Mutating a nanobody against the cellobiose-specific IIA component of a bacterial PTS system

The target, the bacterial cellobiose-specific PTS IIA component: MEEENYTVAFQLITSAGTARSSALMAIEAAREFDFVGAENNMKEASEAICEAHRIQTEMLQQEAAGKPIVLNIILVHAQDHLTMAIETTKNAEEFIHIYKMLKKVTDKLGIENIVED

The starting nanobody, numbered sequentially along its chain: QVKLEESGGGSVQTGGSLRLTCAASGRSVSYRPRGWFRQAPGKEREFVSGISPFGRITGYADSVKGRFTISRDNAKNTVDLQMNSLKPEDTAIYYCAASDSYTEIRDPSEVDYWGQGTQVTVSS

Modelled complex:
């Protein structure tokens, strides 16, 4: 009951954290024109978000079956992490698109290594 | 913007097989969960199958488990539904679905983009 709710919340936080970390790594890879690395990180990010939503679905089914979930601050916090991971992953998609366009422009102009650390 | 087009529908006898393909255009669905729904005459559109952005998670309605297989090819931007051991109750218009979020698709309210639908008819 209470122990199960904390376990679910930590699982949500873990999946969301994996997603957000992978999304940020996808941006870093794309910044260096490593689009294979960016794609691999987006794979991890998007799949981790799907896993987090699967966990939420299990909670909803328990509540619908008459086993209401006791709302606690850790569970509320887990939802914040998930929202941040979703938005970070959406932003990572846009950054990858931008860096792909930049790579095309720099290739046509013969310019290399315009990204500074 | 996003366009989904189904193909592969048609008529088959009970016990037969069909393979549906959904082709998508638009980058907004490249990293999105996809799914298949169906609607029989006089009934509501119901979930058939769903797949996560890279295929690690798949889901099936109880009525099709073990008979249908969903898969995707992100390089071609396609999603397939292999339908085996077809029954007359599988007769419906089948719709390809995609979401703008990363949430798996289980309910029609979670779908942001629908295909036009393709008819599947299973005769006795």
């Amino acid at each position: 009951m209470e122990e199960e709710n904390y376990t679910v919340a930590f699982q949500l936080i873990t999946s969301a954290g994996t997603a957000r970390s992978s999304a940020l790594m996808a941006i870093e890879a794309a910044r260096e024109f490593d689009f294979v690395g960016a794609e691999n990180n987006m794979k991890e990010a998007s799949e981790a978000i799907c896993e987090a939503h699967r966990i939420q679905t299990e909670m909803l089914q328990q509540e619908a079956a008459g086993k209401p979930i006791v709302l606690n601050i850790i569970l509320v916090h887990a939802q914040d992490h998930l929202t941040m991971a979703i938005e970070t992953t959406k932003n990572a998609e846009e950054f990858i698109h931008i860096y792909k366009m930049l790579k095309k422009v720099t290739d046509k102009l013969g310019i290399e290594n315009i990204v500074e650390d | 913007q996003v366009k989904l087009e189904e193909s592969g529908g048609g008529s088959v006898q009970t016990g037969g097989s069909l393979r549906l393909t959904c082709a998508a255009s638009g980058r907004s669905v490249s990293y999105r969960p996809r799914g298949w729904f169906r609607q029989a005459p006089g009934k509501e559109r119901e979930f058939v199958s769903g797949i996560s952005p890279f295929g690690r998670i798949t889901g099936y309605a109880d009525s099709v488990k073990g008979r249908f297989t969903i898969s995707r090819d992100n390089a071609k931007n396609t999603v397939d539904l292999q339908m085996n051991s077809l029954k007359p109750e599988d007769t419906a218009i089948y719709y390809c679905a995609a979401s703008d979020s990363y949430t798996e698709i289980r309910d029609p309210s979670e779908v942001d983009y629908w295909g036009q639908g393709t008819q599947v008819t299973v005769s006795s």

All structures and outcomes described here are computed predictions, and none comes from an experiment.

1. The variant I57P/T103R ranks about level with the starting design, which remains the baseline. In CDR3, T103 hydrogen-bonds to the target's H53, and the longer arginine keeps that bond while also reaching Q56 and T57. In CDR2, proline gives up the packing of I57 against the target's C50 and E51. Gain and loss may cancel.

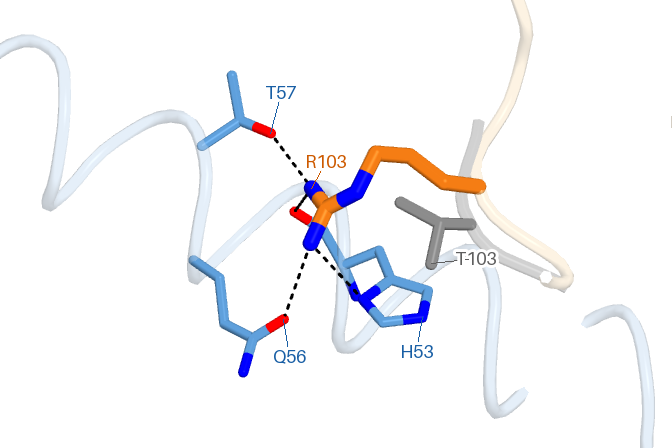
T103R beside target H53, Q56 and T57, with the old side chain gray, the new one orange and target residues blue. Throughout, dashed lines are the polar contacts of just the one model drawn; a bond that most other predictions lack is treated as absent in the text.

2. F54W/Y102R is predicted to bind far more weakly, and no reliable pose emerges. In the baseline, F54 of CDR2 lies against the target's E39, K43 and E47, while Y102 of CDR3 covers S46, I49, I86, T89 and K90. Tryptophan may be too bulky, or arginine a poor substitute for a ring on that partly nonpolar surface.

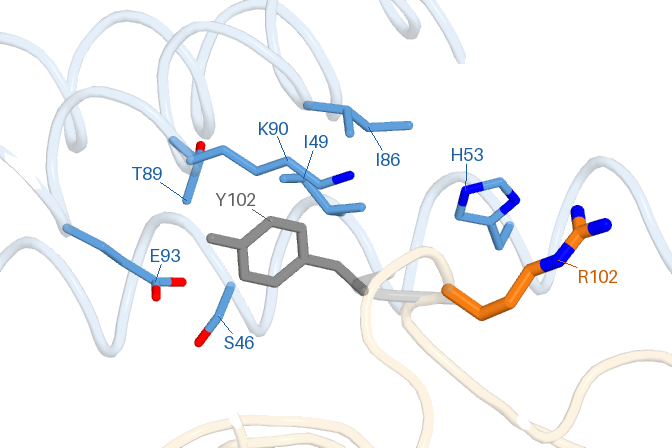
Y102R, overlaid on the baseline pose, among target S46, I49, T89, K90 and E93.

3. F54L/T103G is predicted to boost binding and becomes the baseline. Leucine keeps the backbone hydrogen bond to the target's E47 and packs along K43, E44 and E47, whereas glycine gives up the bond to H53. In CDR1, S28 and S30 gain hydrogen bonds to the target's E93 and E39. The smaller residues may let the loops settle better, though neither can be credited alone.

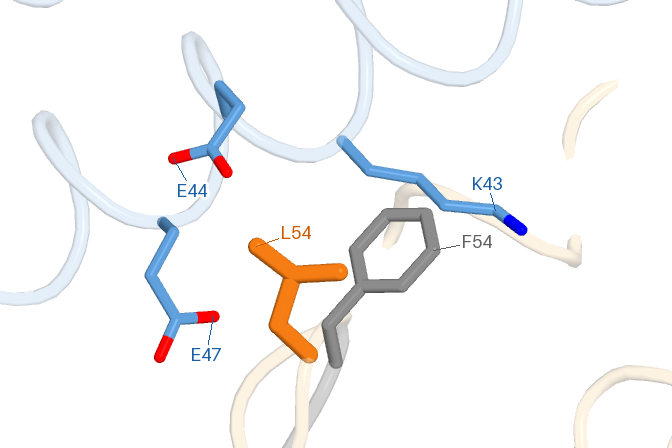
F54L against target K43, E44 and E47, with the old binder overlaid on the new pose.

4. P53E/L54I ranks far worse and yields no dependable pose. The binder's P53 rests on the target's S46, so glutamate there would bring negative charge near the target's E44 and E47 and remove a backbone constraint from CDR2. Isoleucine, branching nearer the backbone than leucine, may also fit poorly.

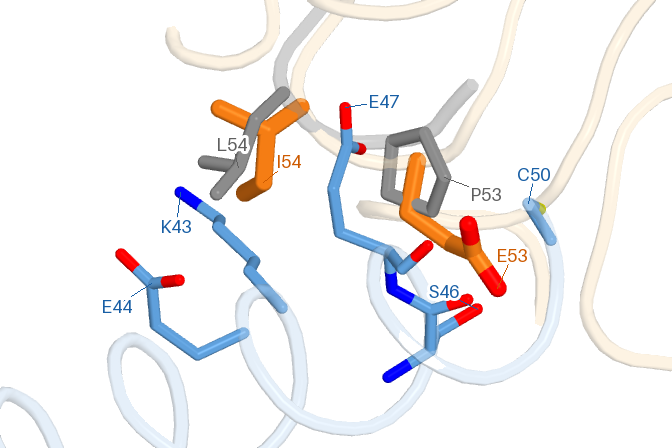
P53E/L54I, overlaid on the baseline pose, near target K43, E44, S46 and E47.

5. S28T/L54F is inferior by the score. T28 loses the serine's hydrogen bond to the target's E93, and the restored phenylalanine keeps K43 and E47 but misses E44. The bond from the binder's S30 to the target's E39 also goes. This is consistent with leucine suiting position 54 better, although threonine may share responsibility.

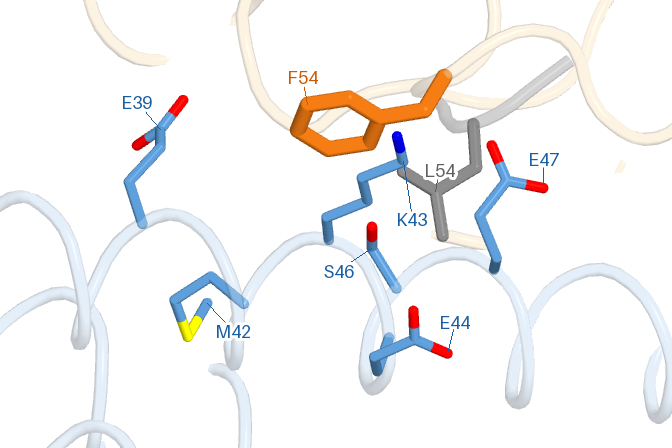
L54F beside target K43, E44 and E47.

6. Y31R/R32K is predicted to diminish binding sharply, leaving the pose uncertain. In CDR1, Y31 packs on the target's M42, K43 and E93 and hydrogen-bonds to E93, with which R32 forms a salt bridge. Arginine probably cannot replace the ring's packing, and lysine, despite keeping the charge, has less reach and fewer bonding options than R32.

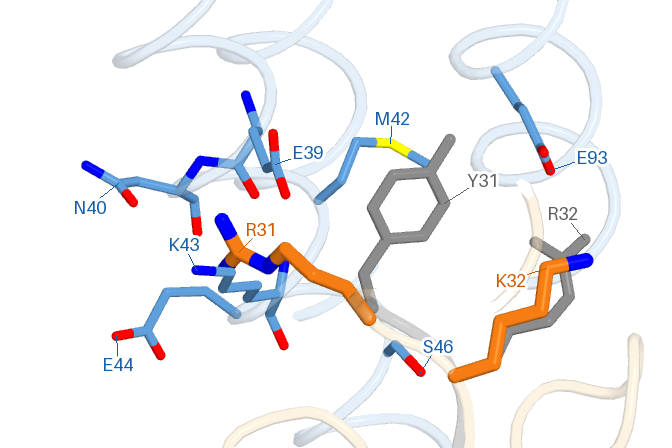
Y31R/R32K, overlaid on the baseline pose, near target E39, M42, K43 and E93.

7. The variant R27E/S52N ranks far worse, without a credible pose. R27 in CDR1 only grazes the target's H97, so its replacement removes little direct contact. S52 in CDR2 hydrogen-bonds to the target's E47 and sits against C50, where the larger asparagine may lack room.

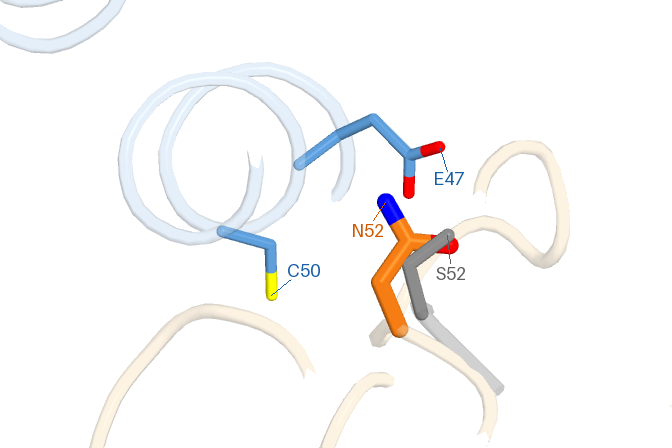
S52N, overlaid on the baseline pose, beside target E47 and C50.

8. Y102E/G103Y is far inferior by the score. Glutamate still touches the target's S46, I49 and T89, but loses K90 and replaces a hydrogen bond to E93 with a like-charge approach. The new Y103 packs on the target's I49, H53 and I86, apparently too little to offset the likely repulsion.

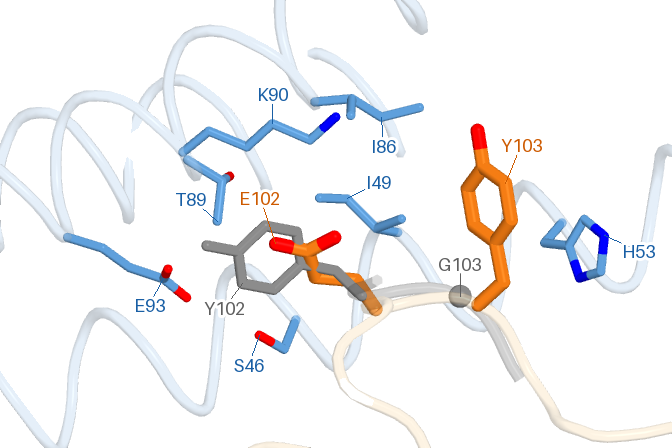
Y102E/G103Y among target S46, I49, H53, I86, T89 and E93.

9. With L54F/Y102P, predicted binding is much weaker and no convincing pose is found. Proline cannot span the target surface from S46 to K90 as Y102 does, and it constrains the CDR3 backbone. Since L54F accompanied a milder decline in variant 5, proline is the likelier cause of the additional damage.

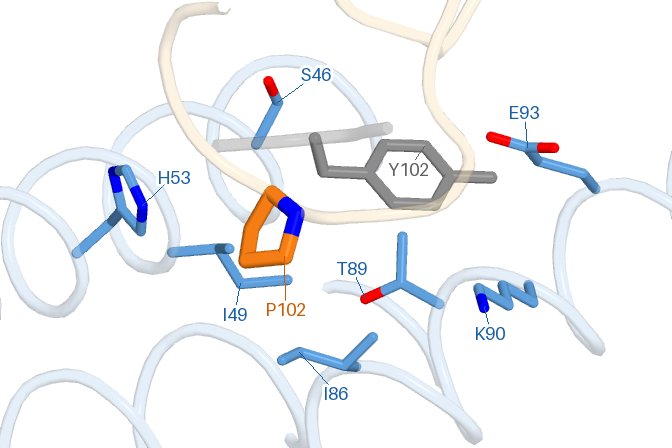
Y102P among target S46, I49, T89, K90 and E93.

10. P53A/L54F ranks far worse. Alanine scarcely reaches the target's S46, on which proline packed, and the binder shifts: F54 moves toward the target's E39 and M42, without the backbone bond that L54 made to E47. The binder's S28 and S30 lose their hydrogen bonds too. Proline may help hold CDR2 in register.

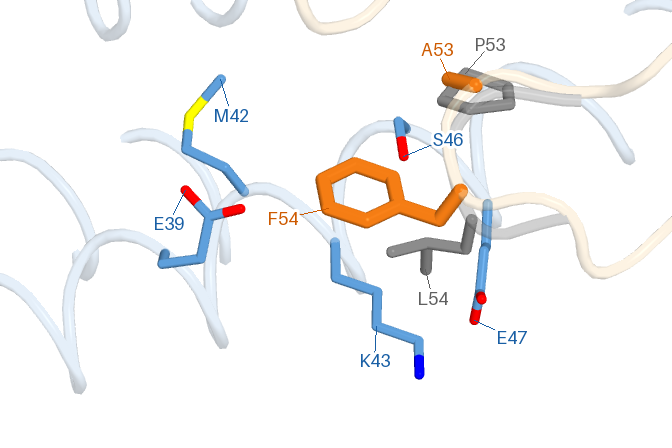
P53A/L54F near target E39, M42, K43 and S46, with the old binder overlaid on the new pose.

11. R27E/I57V is predicted to bind more tightly and is adopted as the baseline. Where R27 brushed the target's H97, glutamate forms a salt bridge with its K100. Valine preserves the packing of I57 on the target's C50 and E51 and adds R54. Either could supply the gain, and the tolerance of E27 here points to S52N as the difficulty in variant 7.

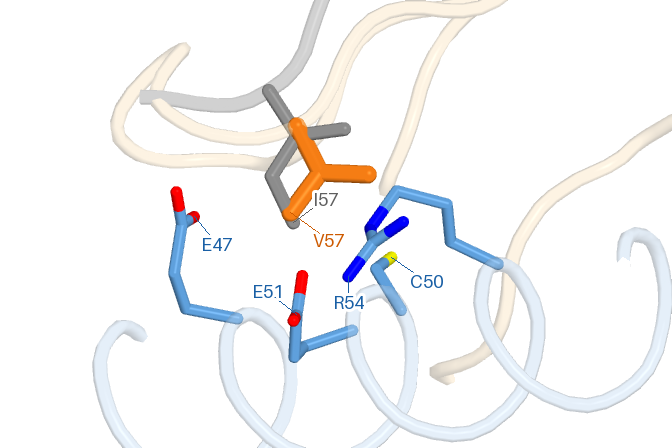
I57V against target C50, E51 and R54.

12. G55K/R56Y is predicted to diminish binding greatly, and the binder cannot be placed with confidence. R56 in CDR2 forms salt bridges with the target's E44 and E47, which tyrosine cannot do. Lysine at 55 does not rescue the variant, perhaps because it points elsewhere or because the turn needs glycine's flexibility.

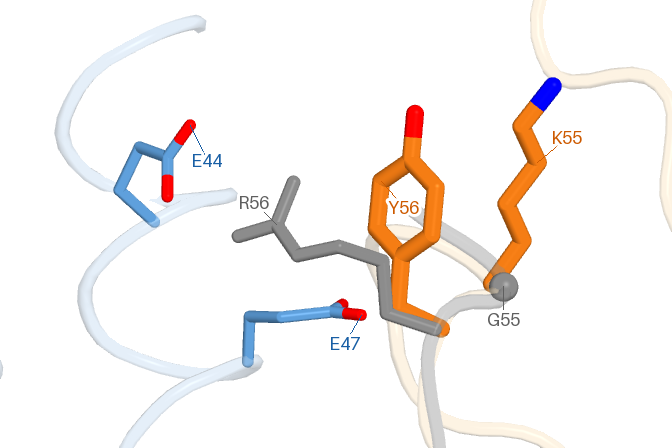
G55K/R56Y, overlaid on the baseline pose, beside target E44 and E47.

13. Y31L/P53L is far inferior by the score, with no settled pose. Leucine at 31 remains hydrophobic but lacks the ring that covers the target's M42 and K43 and the hydroxyl that bonds to E93. At 53, it may crowd the target's K43 and S46, where the compact proline fits.

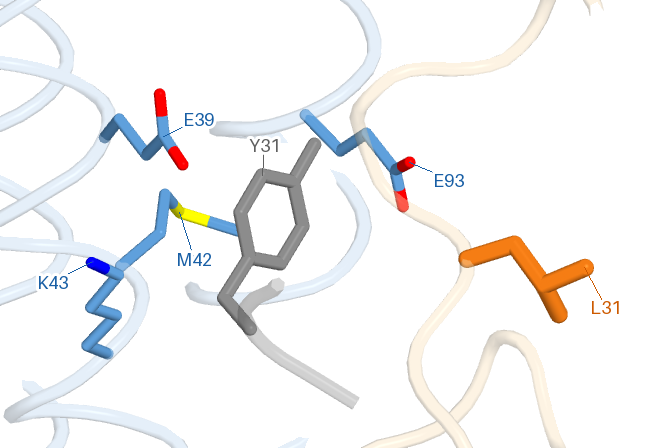
Y31L, overlaid on the baseline pose, near target E39, M42, K43 and E93.

14. The variant L54G/Y102H is predicted to bind far more weakly. Glycine keeps the backbone bond to the target's E47 but loses all of leucine's packing. Histidine hydrogen-bonds to the target's S46 and E93, yet no longer covers M42 or K90. Polar contacts survive, which suggests that the lost packing matters more.

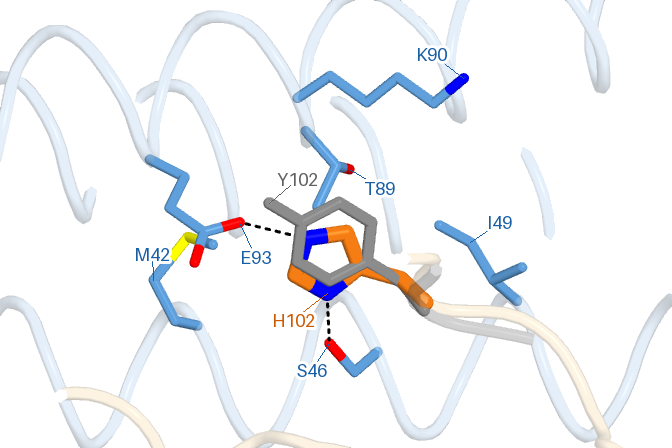
Y102H among target M42, S46, T89, K90 and E93.

15. S28T/Y31D ranks worse. T28 again fails to keep the bond to the target's E93. Aspartate forms a salt bridge with the target's K43, but lies near the like-charged E39 and abandons tyrosine's contacts with M42 and E93. The pose shifts and the binder's R32 loses its salt bridge, so the new ion pair seems a poor exchange.

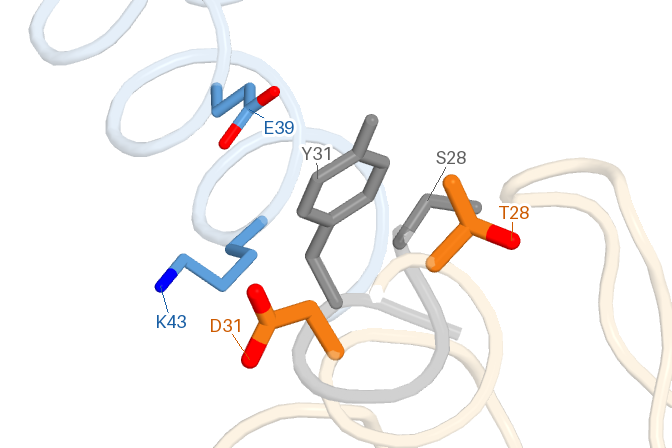
S28T/Y31D with target E39 and K43, the old binder overlaid on the new pose.

16. S52A/Y102F is superior by the score and becomes the baseline. Alanine trades serine's hydrogen bond to the target's E47 for packing and stays against C50, while the binder's V57 gains a backbone bond to E47. Phenylalanine retains the target's M42, S46, T89 and K90 and packs on E93 instead of bonding to it. Both hydroxyls are thus dispensable together, possibly because burying them cost as much as their bonds returned, or more.

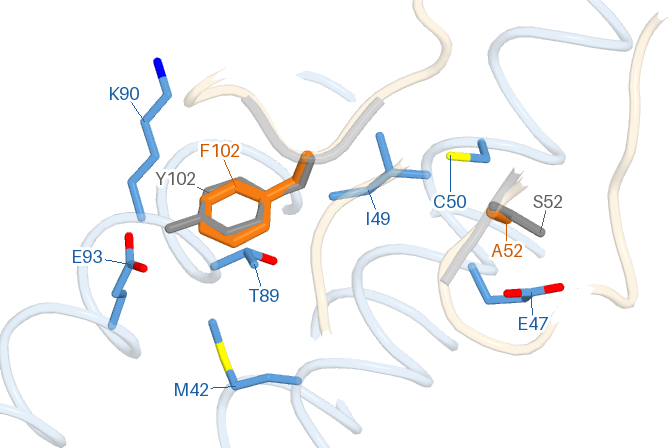
S52A/Y102F among target M42, E47, C50, T89, K90 and E93.

17. Y31V/P53R is predicted to bind much more weakly and gives no trustworthy pose. Valine is too short to reproduce the contacts of Y31 with the target's M42, K43 and E93. Arginine would put a long, positive side chain where proline meets the target's K43 and S46, risking both crowding and repulsion.

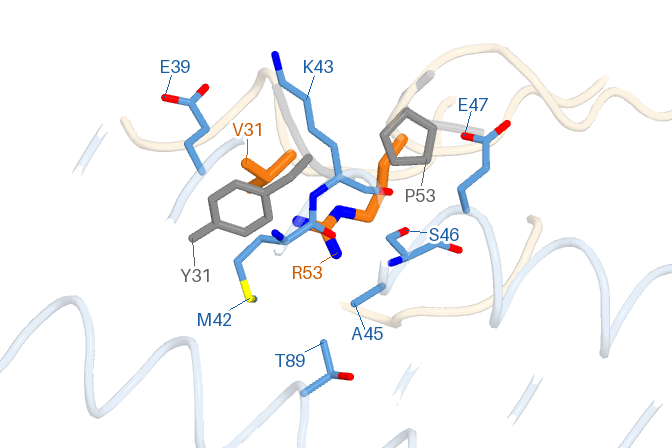
Y31V/P53R, overlaid on the baseline pose, near target M42, K43, S46 and E47.

18. S30H/E104V ranks far worse, its pose unresolved. S30 in CDR1 hydrogen-bonds to the target's E39, and histidine may be too large to do so. E104 in CDR3 packs on the target's H53 and bonds to it through the backbone, an arrangement valine might disturb. These modest contacts do not fully explain so large a decline.

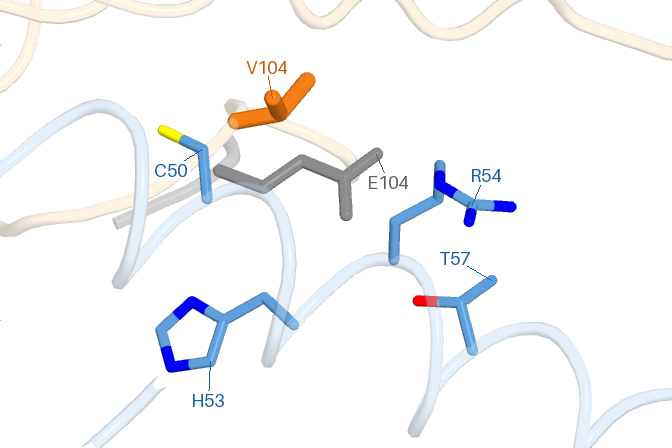
E104V, overlaid on the baseline pose, near target C50, H53, R54 and T57.

The best design is variant 16, which carries R27E/S52A/F54L/I57V/Y102F/T103G, ranks far better than the start and has a confidently predicted interface.

Its sequence: QVKLEESGGGSVQTGGSLRLTCAASGESVSYRPRGWFRQAPGKEREFVSGIAPLGRVTGYADSVKGRFTISRDNAKNTVDLQMNSLKPEDTAIYYCAASDSFGEIRDPSEVDYWGQGTQVTVSS

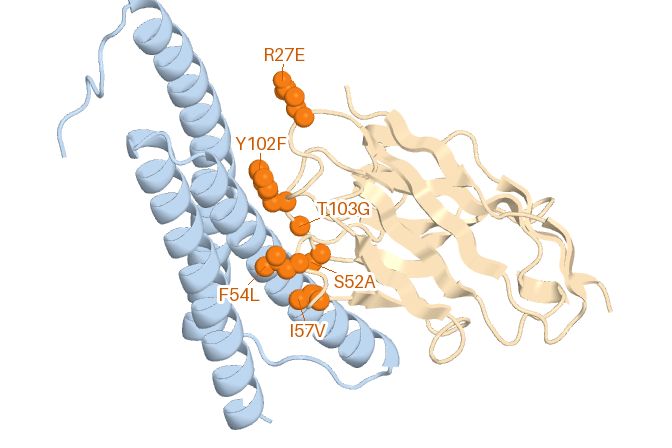
The final complex, with the target pale blue, the binder pale orange and the mutated side chains as orange spheres.

The predictions favor a binder that packs closely along the target's helical stretch from E39 to T57 and the neighboring T89, K90 and E93. Because mutations came in pairs, the preferences at single positions are inferences. Two rings appear central: tyrosine at binder position 31, over the target's M42, K43 and E93, and phenylalanine or tyrosine at 102, over M42, S46, T89 and K90. In CDR2, compact nonpolar side chains are favored, with A52 and V57 at the target's E47 and C50, P53 at K43 and S46, and L54 along K43, E44 and E47.

Around this core, the predictions favor keeping partners for the target's glutamates: binder S30 for E39, R32 for E93 and R56 for E44. Binder E104 maintains contact with the target's H53, and glycine suffices at 103. Glutamate is accepted at 27, although its salt bridge is not among the final design's steady contacts. The changes to avoid are replacing P53, enlarging position 52, exchanging either ring for a charged or smaller side chain, and placing acidic groups beside the target's E39 or E93.